Antibody Fv mutants against rubrerythrin

The starting design was an antibody Fv that sat against a helical face of rubrerythrin from the Terrabacteria group. All structures and rankings here came from computation, and none was measured at the bench.

Target sequence: MSTARNSVDKKLLEILEEAIEREQLSQQRYALGASLAIDPEVKEMFLRLVEDEMNHERILRGRLVALKERQGS

Starting heavy and light variable domains: VH: EVQLQESGPSLVKPSQTLSLTCSVTGDSSSWYKWNWIRKFPGNKLEYMGYILDLGLTAYNPSLESRISITRDTSKNQYYLQLNSVTTEDTATYFCARSDLRTNFFYWGQGTTLTVSS VL: QAVVTQESALTTSPGETVTLTCRSSTGAVTTSNNANWVQEKPDHLFTGLIGGTSNRMPGVPARFSGSLIGDKAALTITGAQTEDEAIYFCALKISVLWVFGGGTKLTVL

Folding the sequences together gives this model.
């Protein structure tokens, strides 16, 4: 039981870490889009997308921390 | 607990650039926006804009031609520049941290800046 | 530009319940506007009270509550106290920026 759970948890950690990296890359691309945009509506769209991806990263990192703490106990 | 302190000159002449520093101590993370807000004589508040630690800014359209917000995250400092000031820019200037999740605002102490000949 | 409107002044007495309101020119205030309430006391002492419409900031007395009432955001002080005499500003998030109301001067007599 404990060994099988640890193996599943290791895979979940990898998935979470990959998801966090994707969220960070999306933030950088949307921030670039906001910086390049001349049309105020397009700029606003990218600013909102950056906020959304920051919230996604925050949530994912919270779950990553929780999973790591479970493994250390 | 986060503490924010504004600093800079108290007097600037018309047509010059005002420059203010926000120094932050305590909790500092990437889940915050760093806002500038000013209070005019007569108790009117104006939201000026924000910067994220990644460097992205957003500005009040009424100020966009004159405002610049920058940061140095290694020093936990955030900077406001406002170009071509007039006496109408006389105000008390605040920096404030807003939490992305809760939208809680933690206000600095404010610094009064007068634009006068 | 959106305009956010508050009562200019309200008077209450210790122990009474008073409600301050916050209206937007762009339409009904919803949770997506993340209504924020801040208290100003003398010498530019700004203290956040409410964020995200109804979430009380840490350390804020329980007599302060935020809500939506009809088309407006509202700050209710249940059992007002003399130290609550202050100016109260609301702010609404409109798109990615904030718009402040004109502030309500609350007098507690």
């Amino acid at each position: 039981m404990s060994t099988a759970r640890n193996s599943v948890d290791k895979k979940l950690l990898e998935i979470l870490e990959e998801a966090i990296e994707r969220e960070q890359l999306s933030q950088q691309r949307y921030a670039l889009g906001a910086s390049l945009a001349i049309d105020p509506e397009v700029k606003e769209m990218f600013l909102r997308l950056v906020e959304d991806e920051m919230n996604h990263e925050r949530i994912l990192r919270g779950r990553l921390v929780a999973l790591k703490e479970r493994q250390g106990s | 607990e986060v503490q924010l302190q504004e600093s800079g000159p108290s007097l600037v002449k018309p047509s010059q650039t005002l420059s203010l520093t926000c120094s932050v101590t305590g909790d500092s993370s990437s889940w915050y926006k760093w806002n500038w807000i000013r209070k005019f004589p007569g108790n009117k508040l104006e939201y000026m804009g924000y910067i994220l630690d990644l460097g992205l800014t957003a500005y009040n359209p009424s100020l966009e031609s004159r405002i610049s917000i920058t940061r140095d995250t290694s020093k936990n400092q955030y900077y406001l520049q406002l170009n071509s000031v007039t006496t109408e820019d006389t105000a008390t200037y605040f920096c404030a941290r807003s939490d992305l999740r809760t939208n809680f605002f933690y206000w600095g102490q404010g610094t009064t800046l007068t634009v006068s000949s | 530009q959106a305009v956010v409107t508050q009562e200019s002044a309200l008077t209450t007495s210790p122990g009474e319940t008073v409600t301050l309101t916050c209206r937007s020119s762009t339409g009904a205030v919803t949770t997506s506007n993340n209504a924020n309430w801040v208290q100003e006391k003398p010498d530019h002492l700004f203290t956040g009270l409410i964020g995200g419409t109804s979430n009380r900031m840490p350390g804020v007395p329980a007599r302060f509550s935020g809500s939506l009432i009809g088309d407006k955001a509202a700050l209710t002080i249940t059992g007002a106290q003399t130290e609550d005499e202050a100016i109260y500003f609301c702010a609404l998030k409109i798109s990615v920026l904030w718009v402040f109301g004109g502030g309500t001067k609350l007098t507690v007599l």

Numbering runs sequentially along each chain and follows no antibody scheme. Heavy W31 in CDR-H1 lay across target M54, E57, R58 and R61. In CDR-H2, heavy L52 met target M54, heavy L56 covered target A31, L47 and V50, and heavy A58 rested on target L47. CDR-H3 placed heavy L100 against target E51, M54 and N55, and heavy R101 beside target R58. Heavy K33 and light K93 both formed salt bridges with target E51. In CDR-L3, light S95 hydrogen-bonded to target E44, and light V96 lay against target L47 and R48.

Each mutant was made from, and compared with, the best design up to that point, called the parent.

Mutant 1. Heavy L56W ranked far worse than the parent. The leucine had fitted against target A31, L47 and V50, a nonpolar patch, whereas the mutant could not be placed on the target with confidence. Tryptophan is also hydrophobic, so the likely problem was the size and rigidity of its ring.

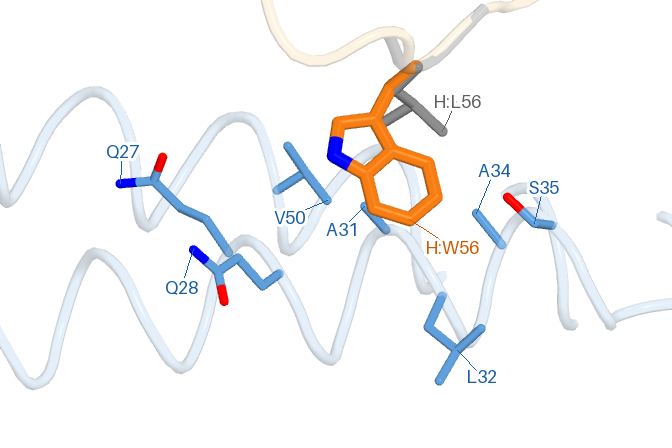
Heavy L56W laid onto the parent's pose near target A31, A34 and V50, with the old side chain gray, the new one orange and target residues blue. Each close-up shows one of several predicted models, with close polar atoms joined by dashes; the text counts only contacts that most of the models share.

Mutant 2. Heavy L100Y with light S95T also ranked far worse, and no reliable pose emerged. Heavy L100 had nestled against target E51, M54 and N55, and light S95 had hydrogen-bonded to target E44. Threonine keeps the hydroxyl while tyrosine adds a large ring, making the tyrosine the more obvious suspect, but the pair could not separate them.

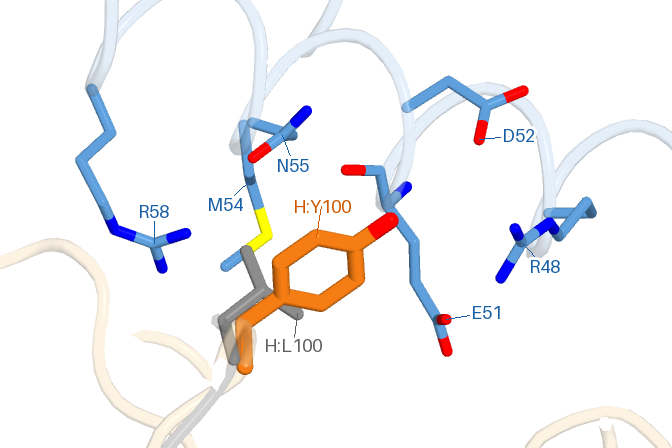
Heavy L100Y beside target E51, M54 and N55.

Mutant 3. With light V96R, the design ranked far worse. Valine had offered a small nonpolar surface to target L47 and R48. Arginine would bring a long, positive side chain next to a leucine and another arginine, a plausible mismatch, although the modelled complex was too uncertain to confirm it.

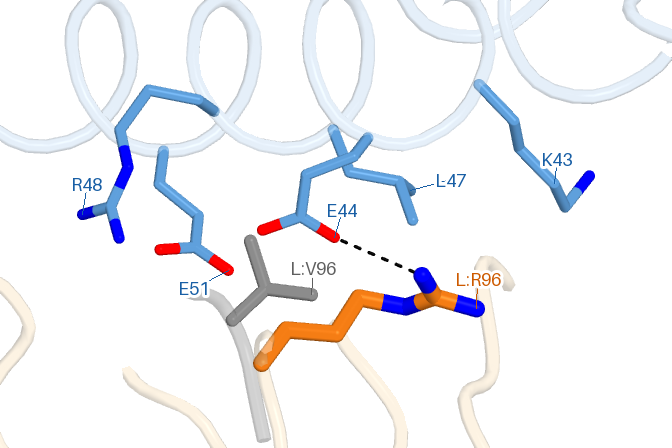
Light V96R among target E44, L47, R48 and E51.

Mutant 4. Heavy L100W, on its own, ranked far worse and left no dependable pose. The space bounded by target E51, M54 and N55 had held a leucine and apparently could not take an indole ring in its place.

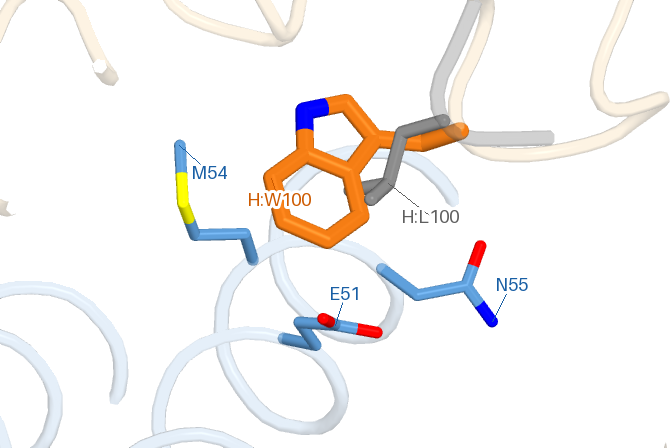
Heavy L100W next to target E51, M54 and N55.

Mutant 5. The pair heavy S30Y and heavy Y50F ranked far worse. In the parent, heavy S30 had only grazed target M54, and heavy Y50 had only grazed target L47. The mutant's placement was uncertain, and such faint contacts did not explain so large a drop.

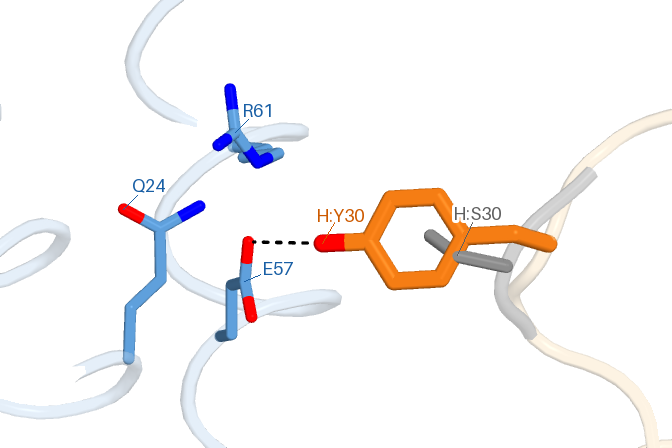
Heavy S30Y with target Q24, E57 and R61.

Mutant 6. Heavy L100F ranked far worse, again without a trustworthy pose. Phenylalanine is nonpolar like leucine and smaller than tryptophan, yet it was no substitute against target E51, M54 and N55. Together with mutants 2 and 4, this suggested that a flat, rigid ring was a poor shape for the site.

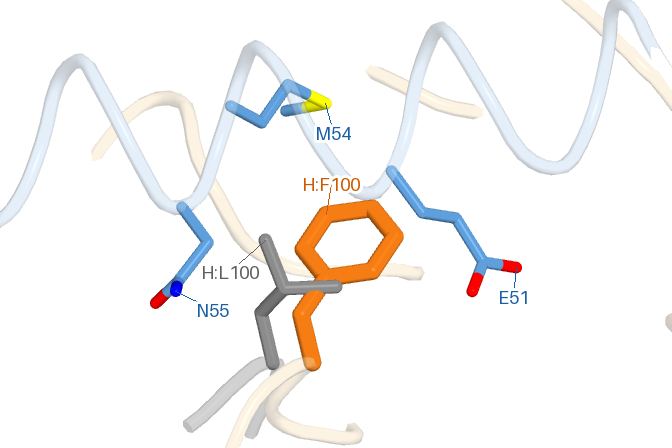
Heavy L100F facing target E51, M54 and N55.

Mutant 7. Combining heavy Y50V, L52V, L100W and R101L gave a design that ranked far worse and had no convincing placement. The valines shortened side chains near target L47 and M54, and the leucine removed a positive charge beside target R58. Since heavy L100W had done comparable damage alone, little could be learned about the other three mutations.

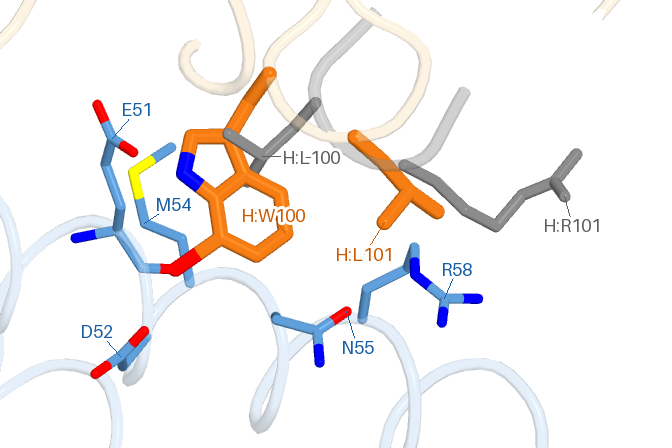
Heavy L100W and R101L near target E51, M54, N55 and R58.

Mutant 8. Heavy K33S together with light K93T ranked far worse. Both lysines had formed salt bridges with target E51, and their short, neutral replacements could supply neither the reach nor the charge. No pose was well supported. Pairing with this glutamate probably helped anchor the Fv, though neither lysine was removed separately.

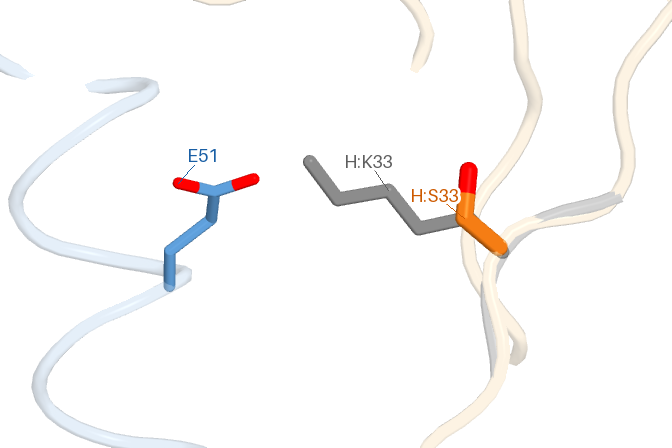
Heavy K33S laid onto the parent's pose, with target E51.

Mutant 9. Heavy L54M with heavy R101I ranked about the same as the parent. The methionine, like the leucine, only brushed target Q27 and A31, and it added a faint touch on target V50. The isoleucine ended the like-charge encounter with target R58 and lay against target N55 and R58, while heavy D99 gained a salt bridge to that arginine. However, heavy W31 lost contact with target M54, so gains and losses may have cancelled. The starting design remained the parent.

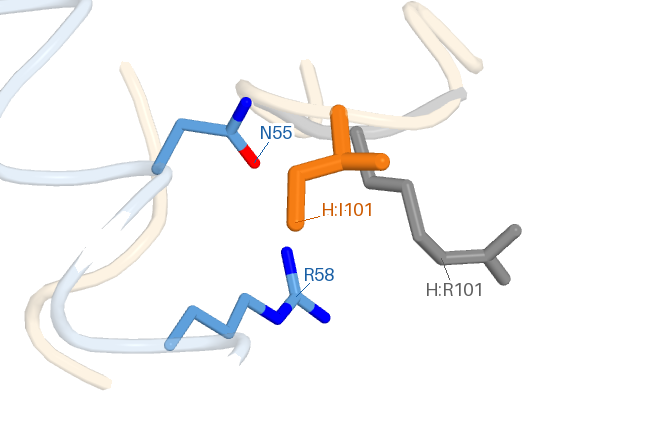
Heavy R101I alongside target N55 and R58.

Mutant 10. A mutant carrying heavy W31F, D53L, L100R and T102D ranked far worse, and its position on the target was unresolved. Heavy D53 and T102 had made no consistent target contact, and phenylalanine kept an aromatic ring at heavy 31. Arginine at heavy 100 put a long, charged group where leucine had met target M54. That was a plausible cause, but no mutation was isolated.

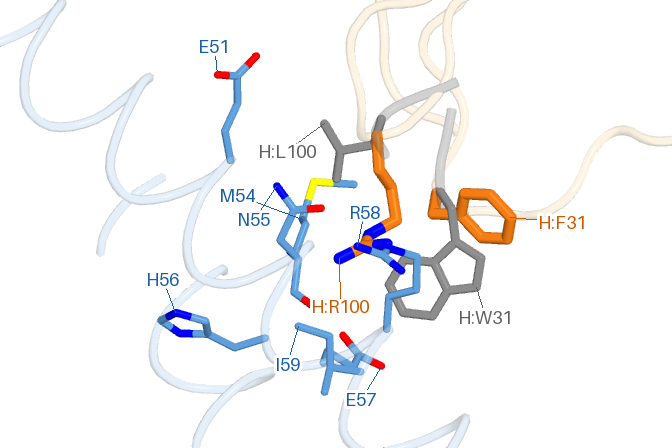
Heavy W31F and L100R laid onto the parent's pose, near target E51, M54, E57 and R58.

Mutant 11. Heavy W31M and K33R, combined with light S95R and V96I, ranked worse. Heavy M31 kept target M54, E57 and R58 but no longer reached R61, and heavy R33 preserved the salt bridge to target E51. Light R95 formed salt bridges with target E41 and E44, at the price of approaching the like-charged target R48. Light I96 added contact with target E44.

Elsewhere, heavy Y50 gained a hydrogen bond to target E51 and heavy L56 reached target A34, while heavy A58 left target L47 and heavy L100 left target N55. The new polar contacts evidently did not offset the other changes.

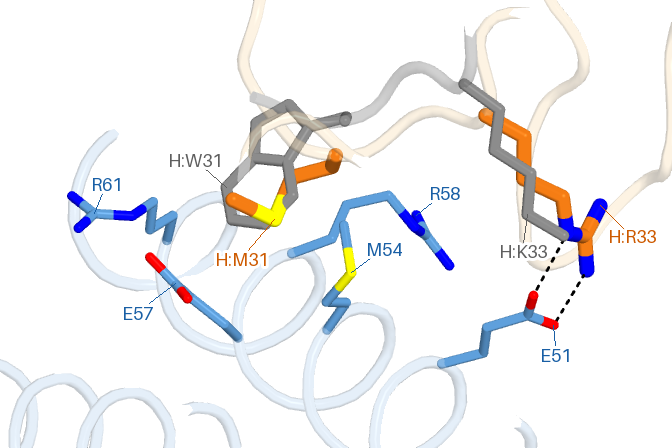
Heavy W31M and K33R with target E51, M54, E57, R58 and R61.

Mutant 12. Taken alone, light V96I ranked worse. Isoleucine touched target L47 and R48 just as valine had, so the contacts did not account for the drop. With arginine also disfavored here, the position may have had little room for anything larger than valine.

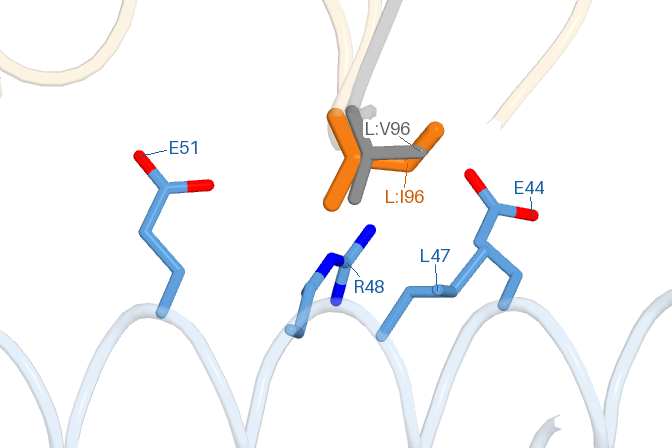
Light V96I near target E44, L47 and R48.

Mutant 13. Heavy S30P, W31F, L52I and R101T together ranked better. Heavy P30 still only skimmed target M54, and heavy I52 kept the leucine's contact with that methionine. Heavy F31 covered target E57, R58 and R61 but let go of M54. Heavy T101 lightly touched target N55 and R58 without the former charge repulsion, and heavy L54 settled against target Q27 and Q28.

Relief of the repulsion may have helped, but mutant 9 had also removed it without a net gain, so the credit belonged to the set. Heavy W31F was at least tolerated in this company. This mutant became the parent.

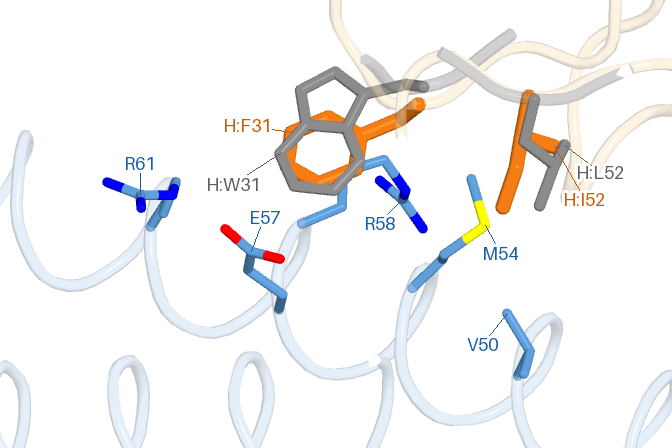
Heavy W31F and L52I against target V50, M54, E57, R58 and R61.

Mutant 14. Adding heavy P30T and light L97R produced a design that ranked better again. Heavy 30 remained at the fringe of target M54. Light L97 had made no lasting target contact, whereas the arginine reached target E44 and formed a salt bridge. Light S95 also gained a hydrogen bond to target R48. The new charge pair was the likeliest source of the gain, though it was not tested alone. Both mutations were carried into the new parent.

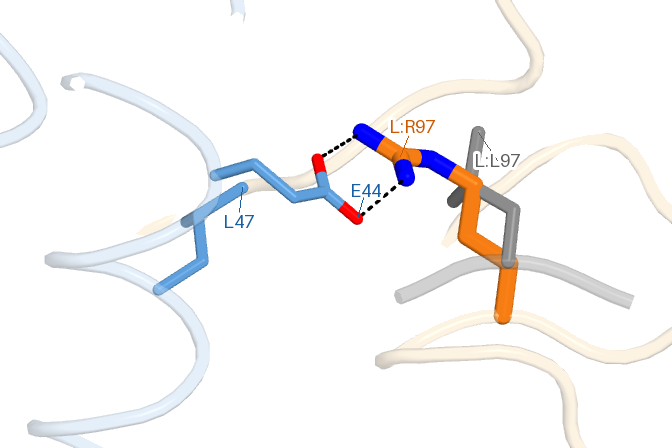
Light L97R with target E44 and L47.

Mutant 15. Light S95P ranked far worse. Serine had hydrogen-bonded to target E44 and R48, while proline, which has no hydroxyl and constrains the backbone, merely rested on target P40, E41 and E44. Light K93 switched its salt bridge from target E51 to E44, light V96 moved from target R48 to K43, and heavy T101 lost its packing against target R58. The Fv appeared to have slid along the helix, giving up part of its hold on target E51.

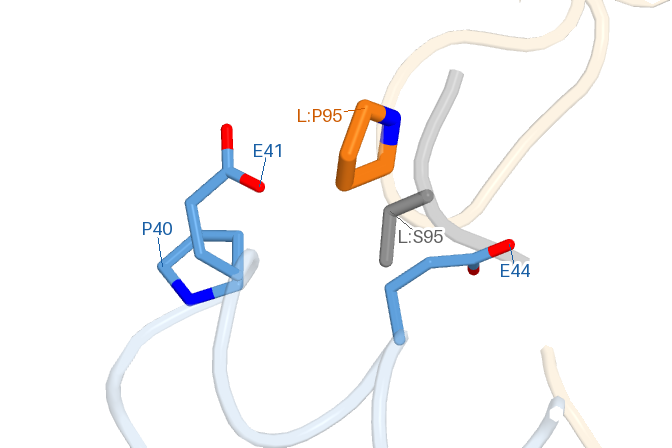
Light S95P, with the parent laid onto the new pose, beside target P40, E41 and E44.

Mutant 16. The combination of heavy L54W and heavy L100S ranked far worse. The tryptophan kept target Q27 and Q28 and added A31. The serine, however, gave up leucine's packing on target E51 and M54 and made only glancing contact with E51 and N55. Heavy T101 gained a hydrogen bond to target N55, but heavy F31 lost target E57, heavy A58 lost target L47, and light S95 lost its bond to target R48. An underfilled site at heavy 100 may have loosened the interface, though the tryptophan could have contributed.

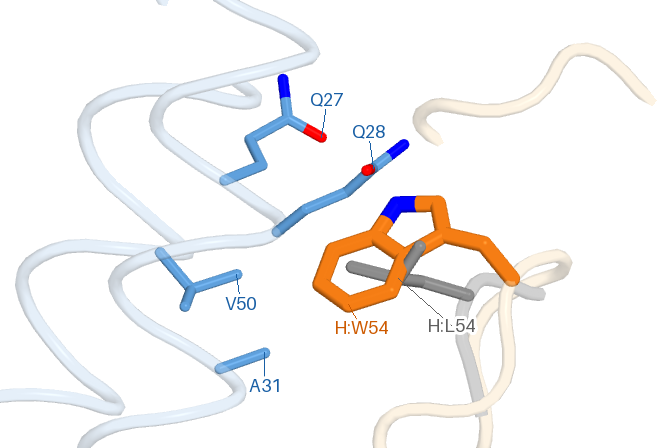
Heavy L54W near target Q27, Q28, A31 and V50.

Mutant 17. Heavy L100N ranked worse. Asparagine is close to leucine in size, and it stayed against target E51 and hydrogen-bonded to its backbone, but it lost target M54. Light V96 gained contact with target E51, while heavy F31 lost target E57. A hydrogen bond seemed a poor exchange for nonpolar contact with the methionine. Across the substitutions at heavy 100, the site appeared to need both leucine's shape and its hydrophobicity.

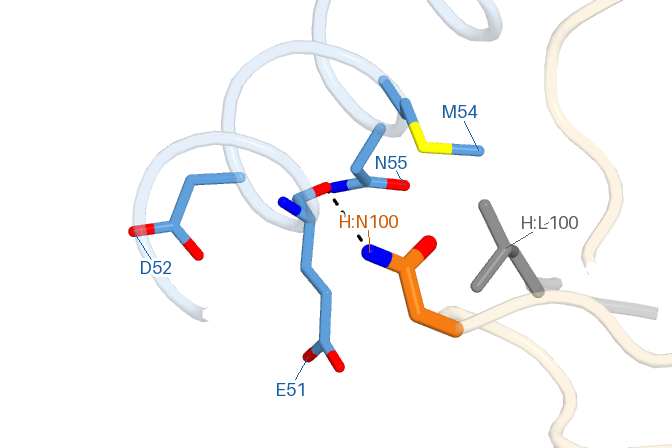
Heavy L100N among target E51, M54 and N55.

Mutant 18. With heavy T101E, the design ranked better. In the parent, the threonine had come to lie against target R58 and hydrogen-bond to it. Glutamate kept the packing and formed a salt bridge. Heavy F31 regained target M54, and heavy K33 lost its packing on target E51 while keeping its salt bridge. Heavy 101 had now gone from positive through neutral to negative opposite an arginine, and this single mutation supported charge complementarity as the reason for the gain. It was kept.

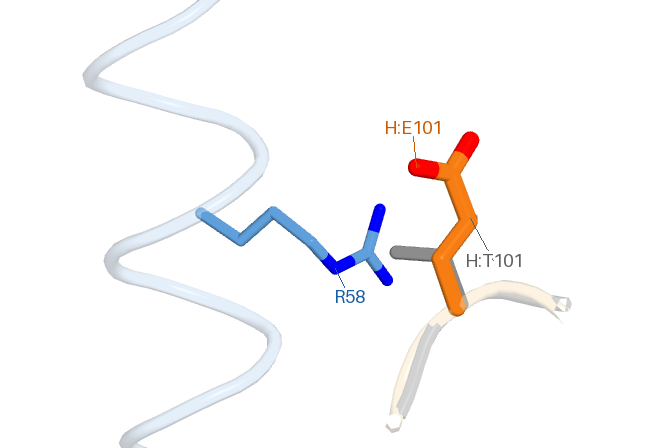
Heavy T101E beside target R58.

Mutant 18 was the best design overall. It ranked far better than the start, with a confidently predicted interface, and differed from it by heavy S30T, W31F, L52I and R101E and light L97R.

Final sequences: VH: EVQLQESGPSLVKPSQTLSLTCSVTGDSSTFYKWNWIRKFPGNKLEYMGYIIDLGLTAYNPSLESRISITRDTSKNQYYLQLNSVTTEDTATYFCARSDLETNFFYWGQGTTLTVSS VL: QAVVTQESALTTSPGETVTLTCRSSTGAVTTSNNANWVQEKPDHLFTGLIGGTSNRMPGVPARFSGSLIGDKAALTITGAQTEDEAIYFCALKISVRWVFGGGTKLTVL

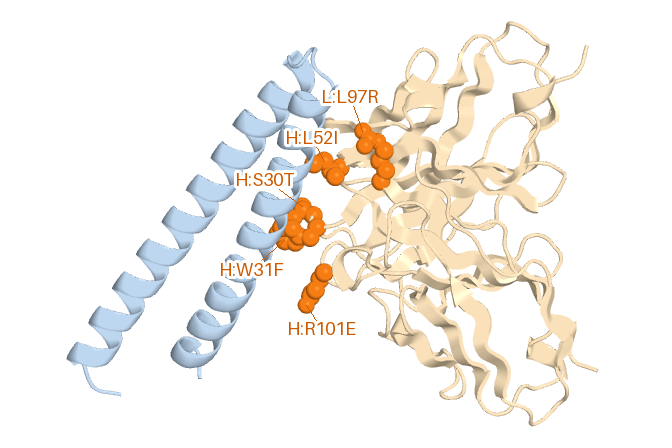
The whole final complex, with the target pale blue, the binder pale orange and side chains that differ from the start shown as orange spheres.

The predictions favored a binder with modest aliphatic side chains on the target's nonpolar surface: heavy L56 on target A31, L47 and V50, heavy L100 on target E51 and M54, and light V96 on target L47 and R48. The best design also had heavy I52 on target M54, heavy L54 on target Q27 and Q28, and an aromatic ring at heavy 31 spanning target M54, E57, R58 and R61.

Around that core, they favored opposite charges: heavy K33 and light K93 for target E51, light R97 for target E44, and heavy E101 for target R58. A small hydrogen-bonding serine at light 95 suited target E44 and R48. The changes to avoid were tryptophan at heavy 56, aromatic or polar residues at heavy 100, larger side chains at light 96, proline at light 95, and joint removal of the lysines that held target E51.